Side-chain substitutions in a nanobody against FN1370

The target was the bacterial UPF0102 protein FN1370: MNTREIGNEYEDKSVEILVKEDYKILERNYQNKFGEIDIIAEKNKEIIFIEVKYRKTNKFGYGYEAVDRRKIMKILKLANYYIQSKKYQDYKIRFDCMSYLGDELDWIKNIVWGDEVGF

The starting nanobody, numbered sequentially along its chain, was: EVQLVESGGGVVQPGGSLRLSCAASGFTYSDSINYWYRQAAGIERELIAAIFIDGDEDYVDSVKGRFTISRDNSENTMYLQMNSLRAEDTGLYYCATLILVDRDFAKFYWGQGTLVTVSS

All structures and binding outcomes described here were predicted by computation, and none was measured.

The first candidate, Asp31→Thr + Phe105→Tyr, had stronger predicted binding and became the running best. In CDR1, Asp31 had grazed target Trp113, whereas threonine rested against target Phe119. In CDR3, tyrosine kept only target Lys92 from phenylalanine's broader set of partners, so the contacts did not clearly explain the gain.

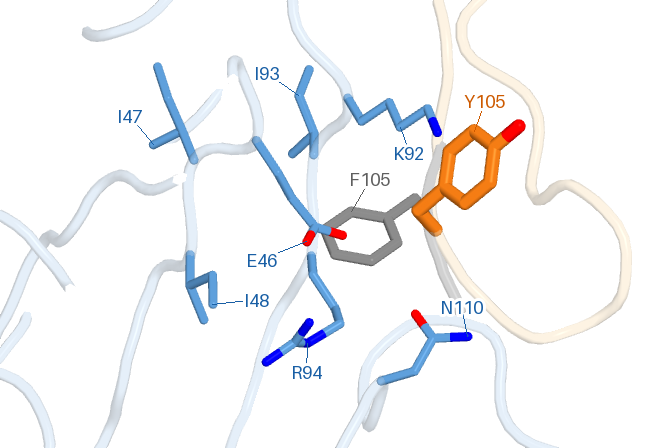
Phe105→Tyr, with the old side chain gray, the new one orange, and target residues including Glu46, Lys92 and Arg94 blue. These views use one predicted model apiece and draw its polar contacts as dashes; the text goes by what most predictions agree on, which may be fewer bonds.

Asp58→Gln + Leu100→Phe strengthened predicted binding again, and both were carried forward. Position 58 gave up a salt bridge to target Lys33. Phe100 lay against target Trp113 as leucine had, while binder Ala106 lost touch with that residue. Pairing two aromatic rings may have outweighed these losses.

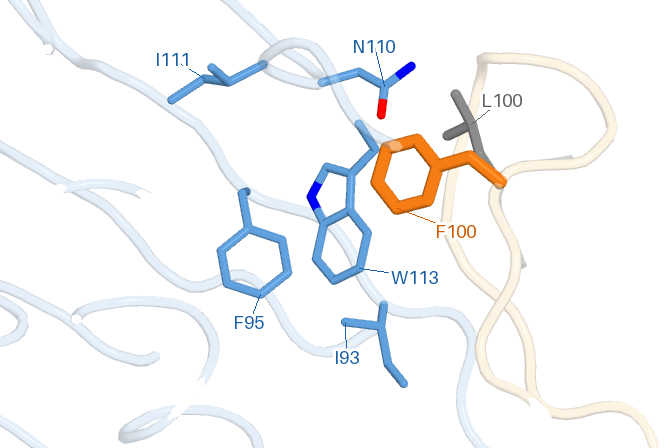
Leu100→Phe beside target Ile93, Phe95 and Trp113.

Thr31→Leu + Arg103→Glu left predicted binding about the same and was not kept. Position 31 traded a glancing contact with target Gly114 for packing against Phe119. Position 103 lost its salt bridge to target Glu116 but retained a backbone hydrogen bond to target Asn110.

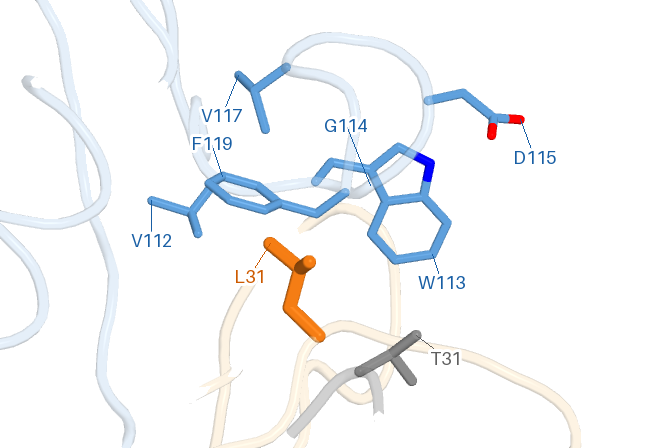
Thr31→Leu near target Gly114, Val117 and Phe119.

With Ile33→Glu + Asp54→Glu, predicted binding was far weaker. Ile33 had lacked a stable partner, but Asp54 had touched target Met73 and paired with Lys77 on the same helix. No reliable pose emerged for the candidate, so a poor fit of the longer acid, or a cost of placing charge at position 33, remained conjecture.

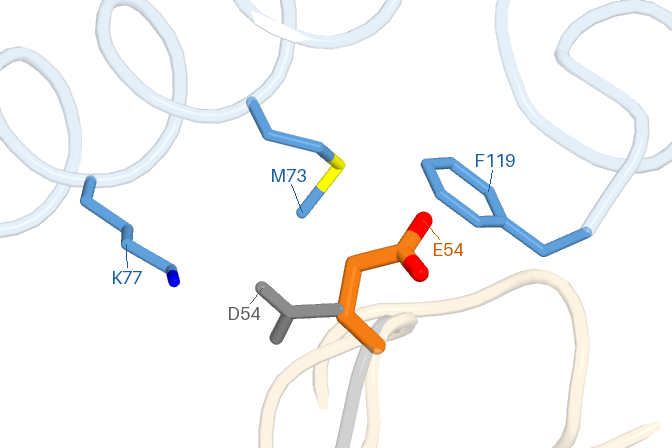
Asp54→Glu laid onto the earlier design's pose, with target Met73, Lys77 and Phe119.

Thr31→Glu + Phe52→Arg also made predicted binding far weaker. Thr31 had only brushed the target, whereas Phe52 had leaned on target Lys77 and Asn80. Arginine might have been repelled by that lysine, but the candidate could not be placed with confidence.

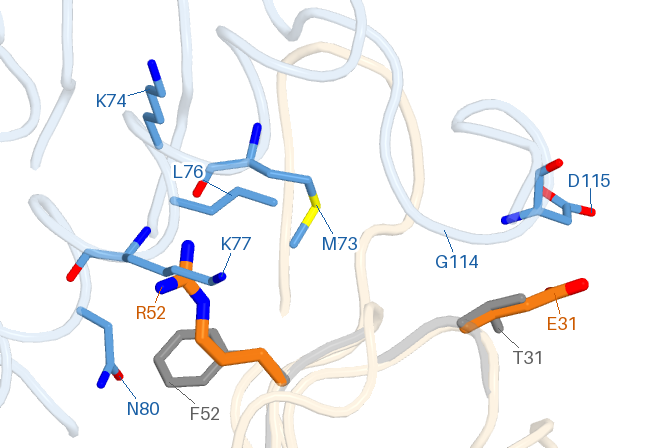
Phe52→Arg and Thr31→Glu laid onto the earlier design's pose, near target Lys77, Asn80, Gly114 and Asp115.

For Tyr35→Leu + Phe108→Ala, the prediction was much weaker binding. Tyr35 had hydrogen-bonded to target Asn80, and Phe108 had covered target Ile83, Gln89 and Ile93. The new pose was uncertain, but removing a hydroxyl and two rings plausibly cost both the bond and the packing.

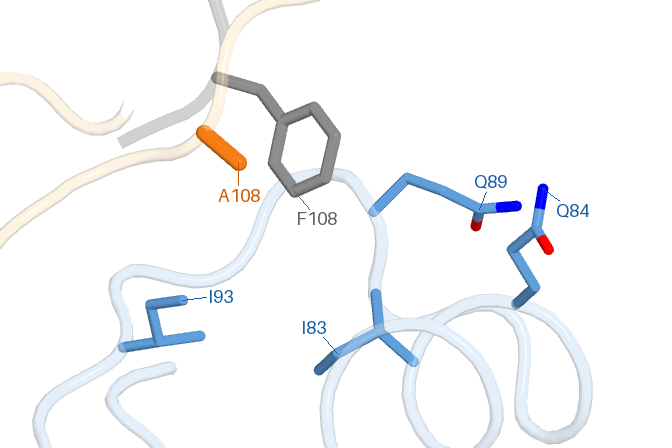
Phe108→Ala beside target Ile83, Gln89 and Ile93.

Tyr29→Val + Thr31→Leu + Ile99→Pro gave stronger predicted binding and became the running best. Positions 29 and 99 had no lasting target contact before or after, and Leu31 merely skimmed target Asp115, Val117 and Gly118. The new bonds lay elsewhere: binder Glu44 formed a salt bridge with target Lys87, and binder Phe100 and Asp102 made backbone hydrogen bonds to target Gly114 and Asn110, respectively. Proline restricts the backbone and may have steadied CDR3, although its effect was not isolated.

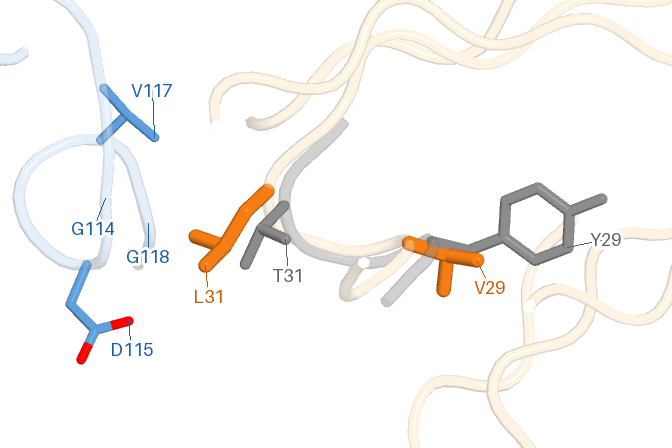
Thr31→Leu and Tyr29→Val with target Gly114, Asp115, Val117 and Gly118.

Phe52→Glu + Lys107→Trp weakened predicted binding. Glu52 still met target Lys77 and now hydrogen-bonded to Asn80, while Trp107 spread over target Asp90, Tyr91 and Lys92, a patch lysine had hardly reached. However, binder Ile53, Asp54 and Leu98 parted from target Phe119, Met73 and Ile93, respectively. That packing may have been worth more than the additions.

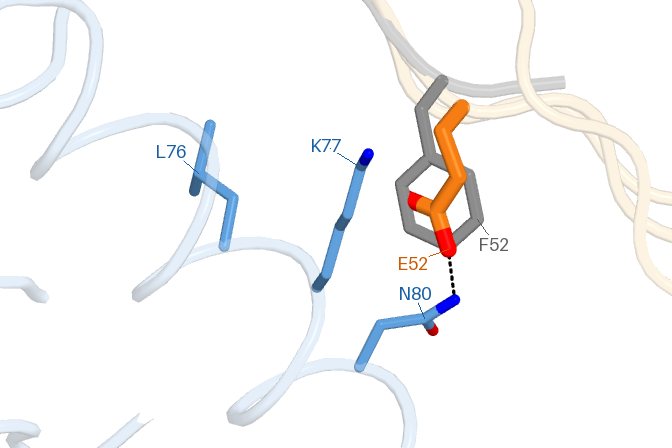
Phe52→Glu beside target Leu76, Lys77 and Asn80.

After Ile53→Leu + Gln58→Glu, predicted binding was essentially unchanged, and the running best stood. Leucine kept isoleucine's hold on target Met73, Val117 and Phe119 and added Leu76, suggesting that either aliphatic shape suited this hydrophobic patch. Glu58 found no steady partner, and binder Phe108 slipped off target Ile93.

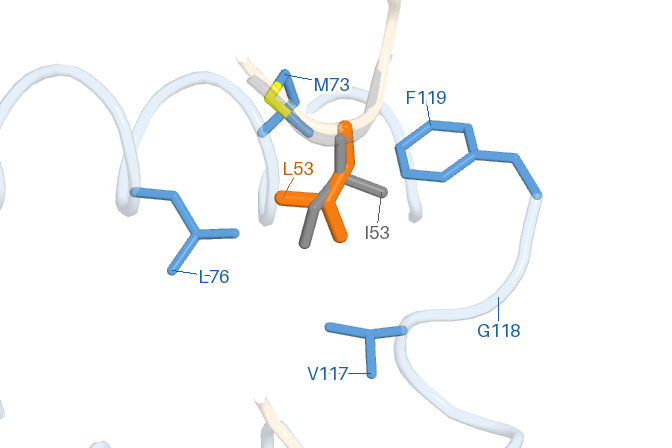
Ile53→Leu among target Met73, Leu76, Val117 and Phe119.

Leu31→Asn + Ala106→Gln likewise made little difference to predicted binding and was set aside. Asn31 replaced light contacts with hydrogen bonds to the target backbone at Gly114, Val117 and Gly118. Gln106 added packing against target Ile93 and a hydrogen bond to Asn110. The cost of stripping water from these amides, and the separation of binder Ile53 from target Phe119, may have cancelled the gains.

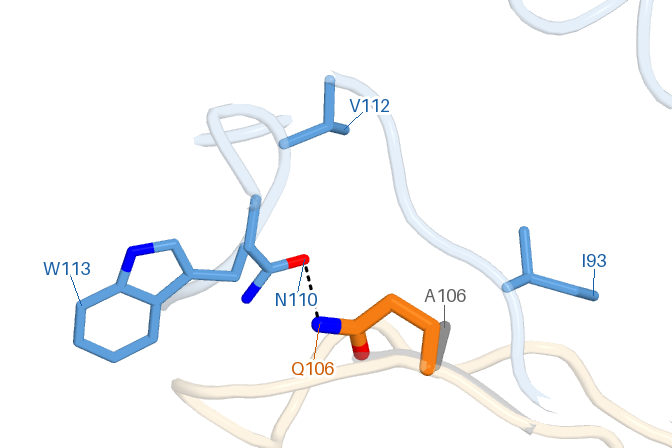
Ala106→Gln near target Ile93, Asn110 and Trp113.

Leu31→Arg + Tyr105→Asn + Phe108→Ser led to far weaker predicted binding. Arg31 reached target Phe119 and Asn105 hydrogen-bonded to target Glu46, but serine kept only a faint touch on target Gln89, abandoning Ile83 and Ile93. Binder Tyr37 and Asp102 also lost their bonds to target Gln89 and Asn110. The missing ring at 108 was a likely contributor.

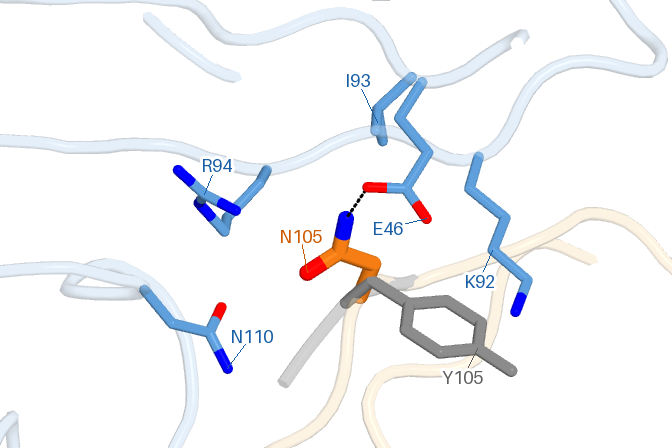
Tyr105→Asn beside target Glu46, Lys92 and Arg94.

With Asp54→Pro + Phe100→Trp, predicted binding weakened sharply. Proline stayed against target Met73 but could not replace the salt bridge to Lys77. Tryptophan settled on target Phe95, Val112 and Trp113, giving up Leu76 and exchanging the Gly114 backbone bond for a bond to Val112. Either the lost charge or the added bulk could have been responsible.

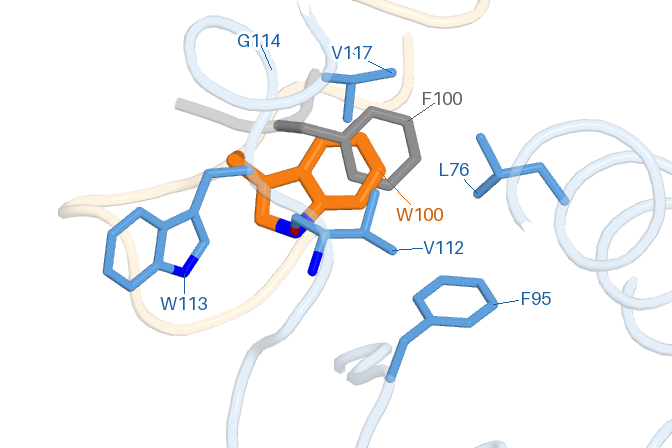
Phe100→Trp among target Leu76, Phe95, Val112, Trp113 and Gly114.

Ile53→Phe + Arg103→Tyr + Phe108→Thr was predicted to bind more weakly. Phe53 and Tyr103 preserved their predecessors' contacts, but Thr108 scarcely reached target Gln89, which also lost its contacts with binder Tyr37 and Trp110. This again suggested a need for a large side chain at 108.

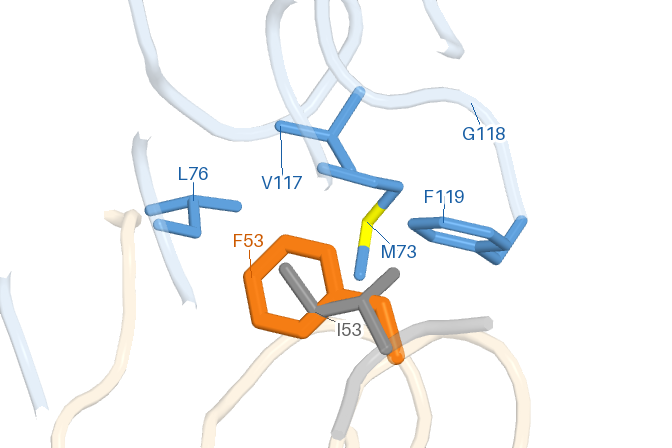
Ile53→Phe among target Met73, Leu76, Val117 and Phe119.

Gln58→His + Ala106→Phe produced weaker predicted binding. His58 had no regular partner. Phe106 kept alanine's backbone bond to target Ile93 and extended over Phe95, Val112 and Trp113. It appeared to crowd binder Phe100, which shifted away from target Leu76 and Val112 and lost its bond to Gly114.

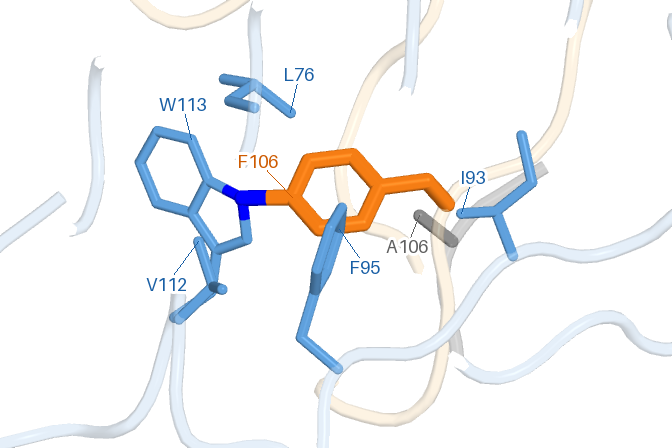
Ala106→Phe near target Ile93, Phe95, Val112 and Trp113.

Asp104→Tyr + Ala106→Val weakened predicted binding too. Position 104 remained at the fringe of the interface. Valine added packing against target Ile93, but the bond between binder Phe100 and target Gly114 again disappeared, perhaps because the branched side chain disturbed the loop.

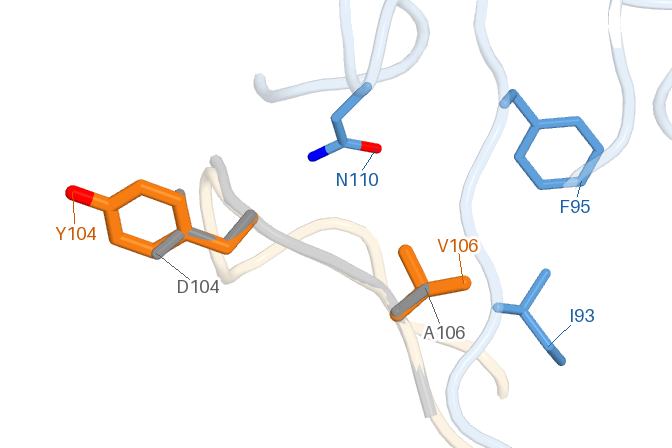
Ala106→Val and Asp104→Tyr with target Ile93, Phe95 and Asn110.

For Gln58→Asn + Tyr105→Glu, predicted binding was weaker. Asn58 made no lasting contact. Glu105 still lay along target Lys92 but brought a negative charge close to target Glu46. Repulsion may explain why binder Asp102 and Phe108 also let go of target Asn110 and Ile93.

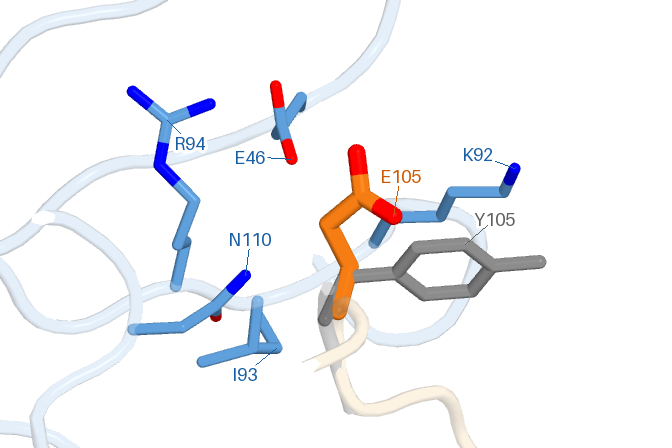
Tyr105→Glu beside target Glu46, Lys92 and Arg94.

Ile53→Val + Asp102→Met + Tyr105→Asp gave weaker predicted binding. The shorter valine no longer reached target Val117 or Phe119, Met102 lacked the bond to target Asn110, and Asp105 placed another acid near target Glu46. Each could have contributed.

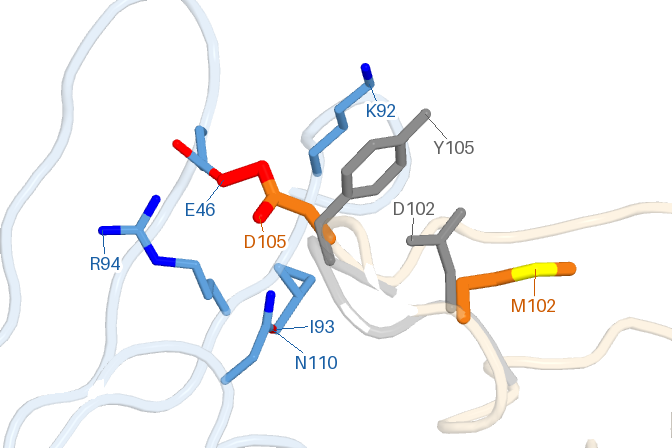
Tyr105→Asp and Asp102→Met with target Glu46, Lys92, Arg94 and Asn110.

The best design overall carried Tyr29→Val + Asp31→Leu + Asp58→Gln + Ile99→Pro + Leu100→Phe + Phe105→Tyr. Its interface was modelled with confidence, and its predicted binding was far stronger than that of the starting nanobody.

Its sequence was: EVQLVESGGGVVQPGGSLRLSCAASGFTVSLSINYWYRQAAGIERELIAAIFIDGDEQYVDSVKGRFTISRDNSENTMYLQMNSLRAEDTGLYYCATLPFVDRDYAKFYWGQGTLVTVSS

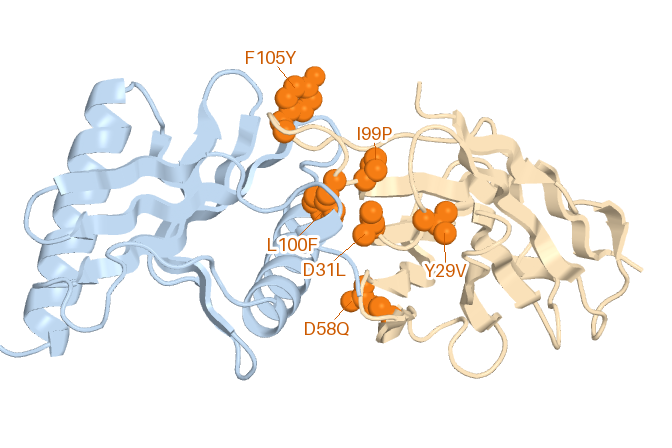
The final complex, with the target pale blue, the binder pale orange, and side chains that differ from the start as orange spheres.

The predictions favored a binder whose CDR3 made backbone hydrogen bonds from positions 100, 102, 103 and 106 to target Gly114, Asn110 and Ile93. The preferred loop had proline at 99, phenylalanine at 100 and 108 for hydrophobic packing, tyrosine at 105 and a small alanine at 106, although glutamine was tolerated there. Along the target helix, the favored binder offered Tyr35 to Asn80, and Phe52 with aspartates at 54 and 56 to Lys77. Isoleucine or leucine at binder position 53 covered target Met73, Val117 and Phe119.

The predictions disfavored candidates that shrank position 108, placed an acid at 105, charged position 52, replaced Asp54, or introduced tryptophan at 100 or a larger hydrophobic residue at 106. Because substitutions always came in groups, these preferences remained inferences. Across the candidates, added side-chain contacts seldom made up for lost backbone bonds or established packing.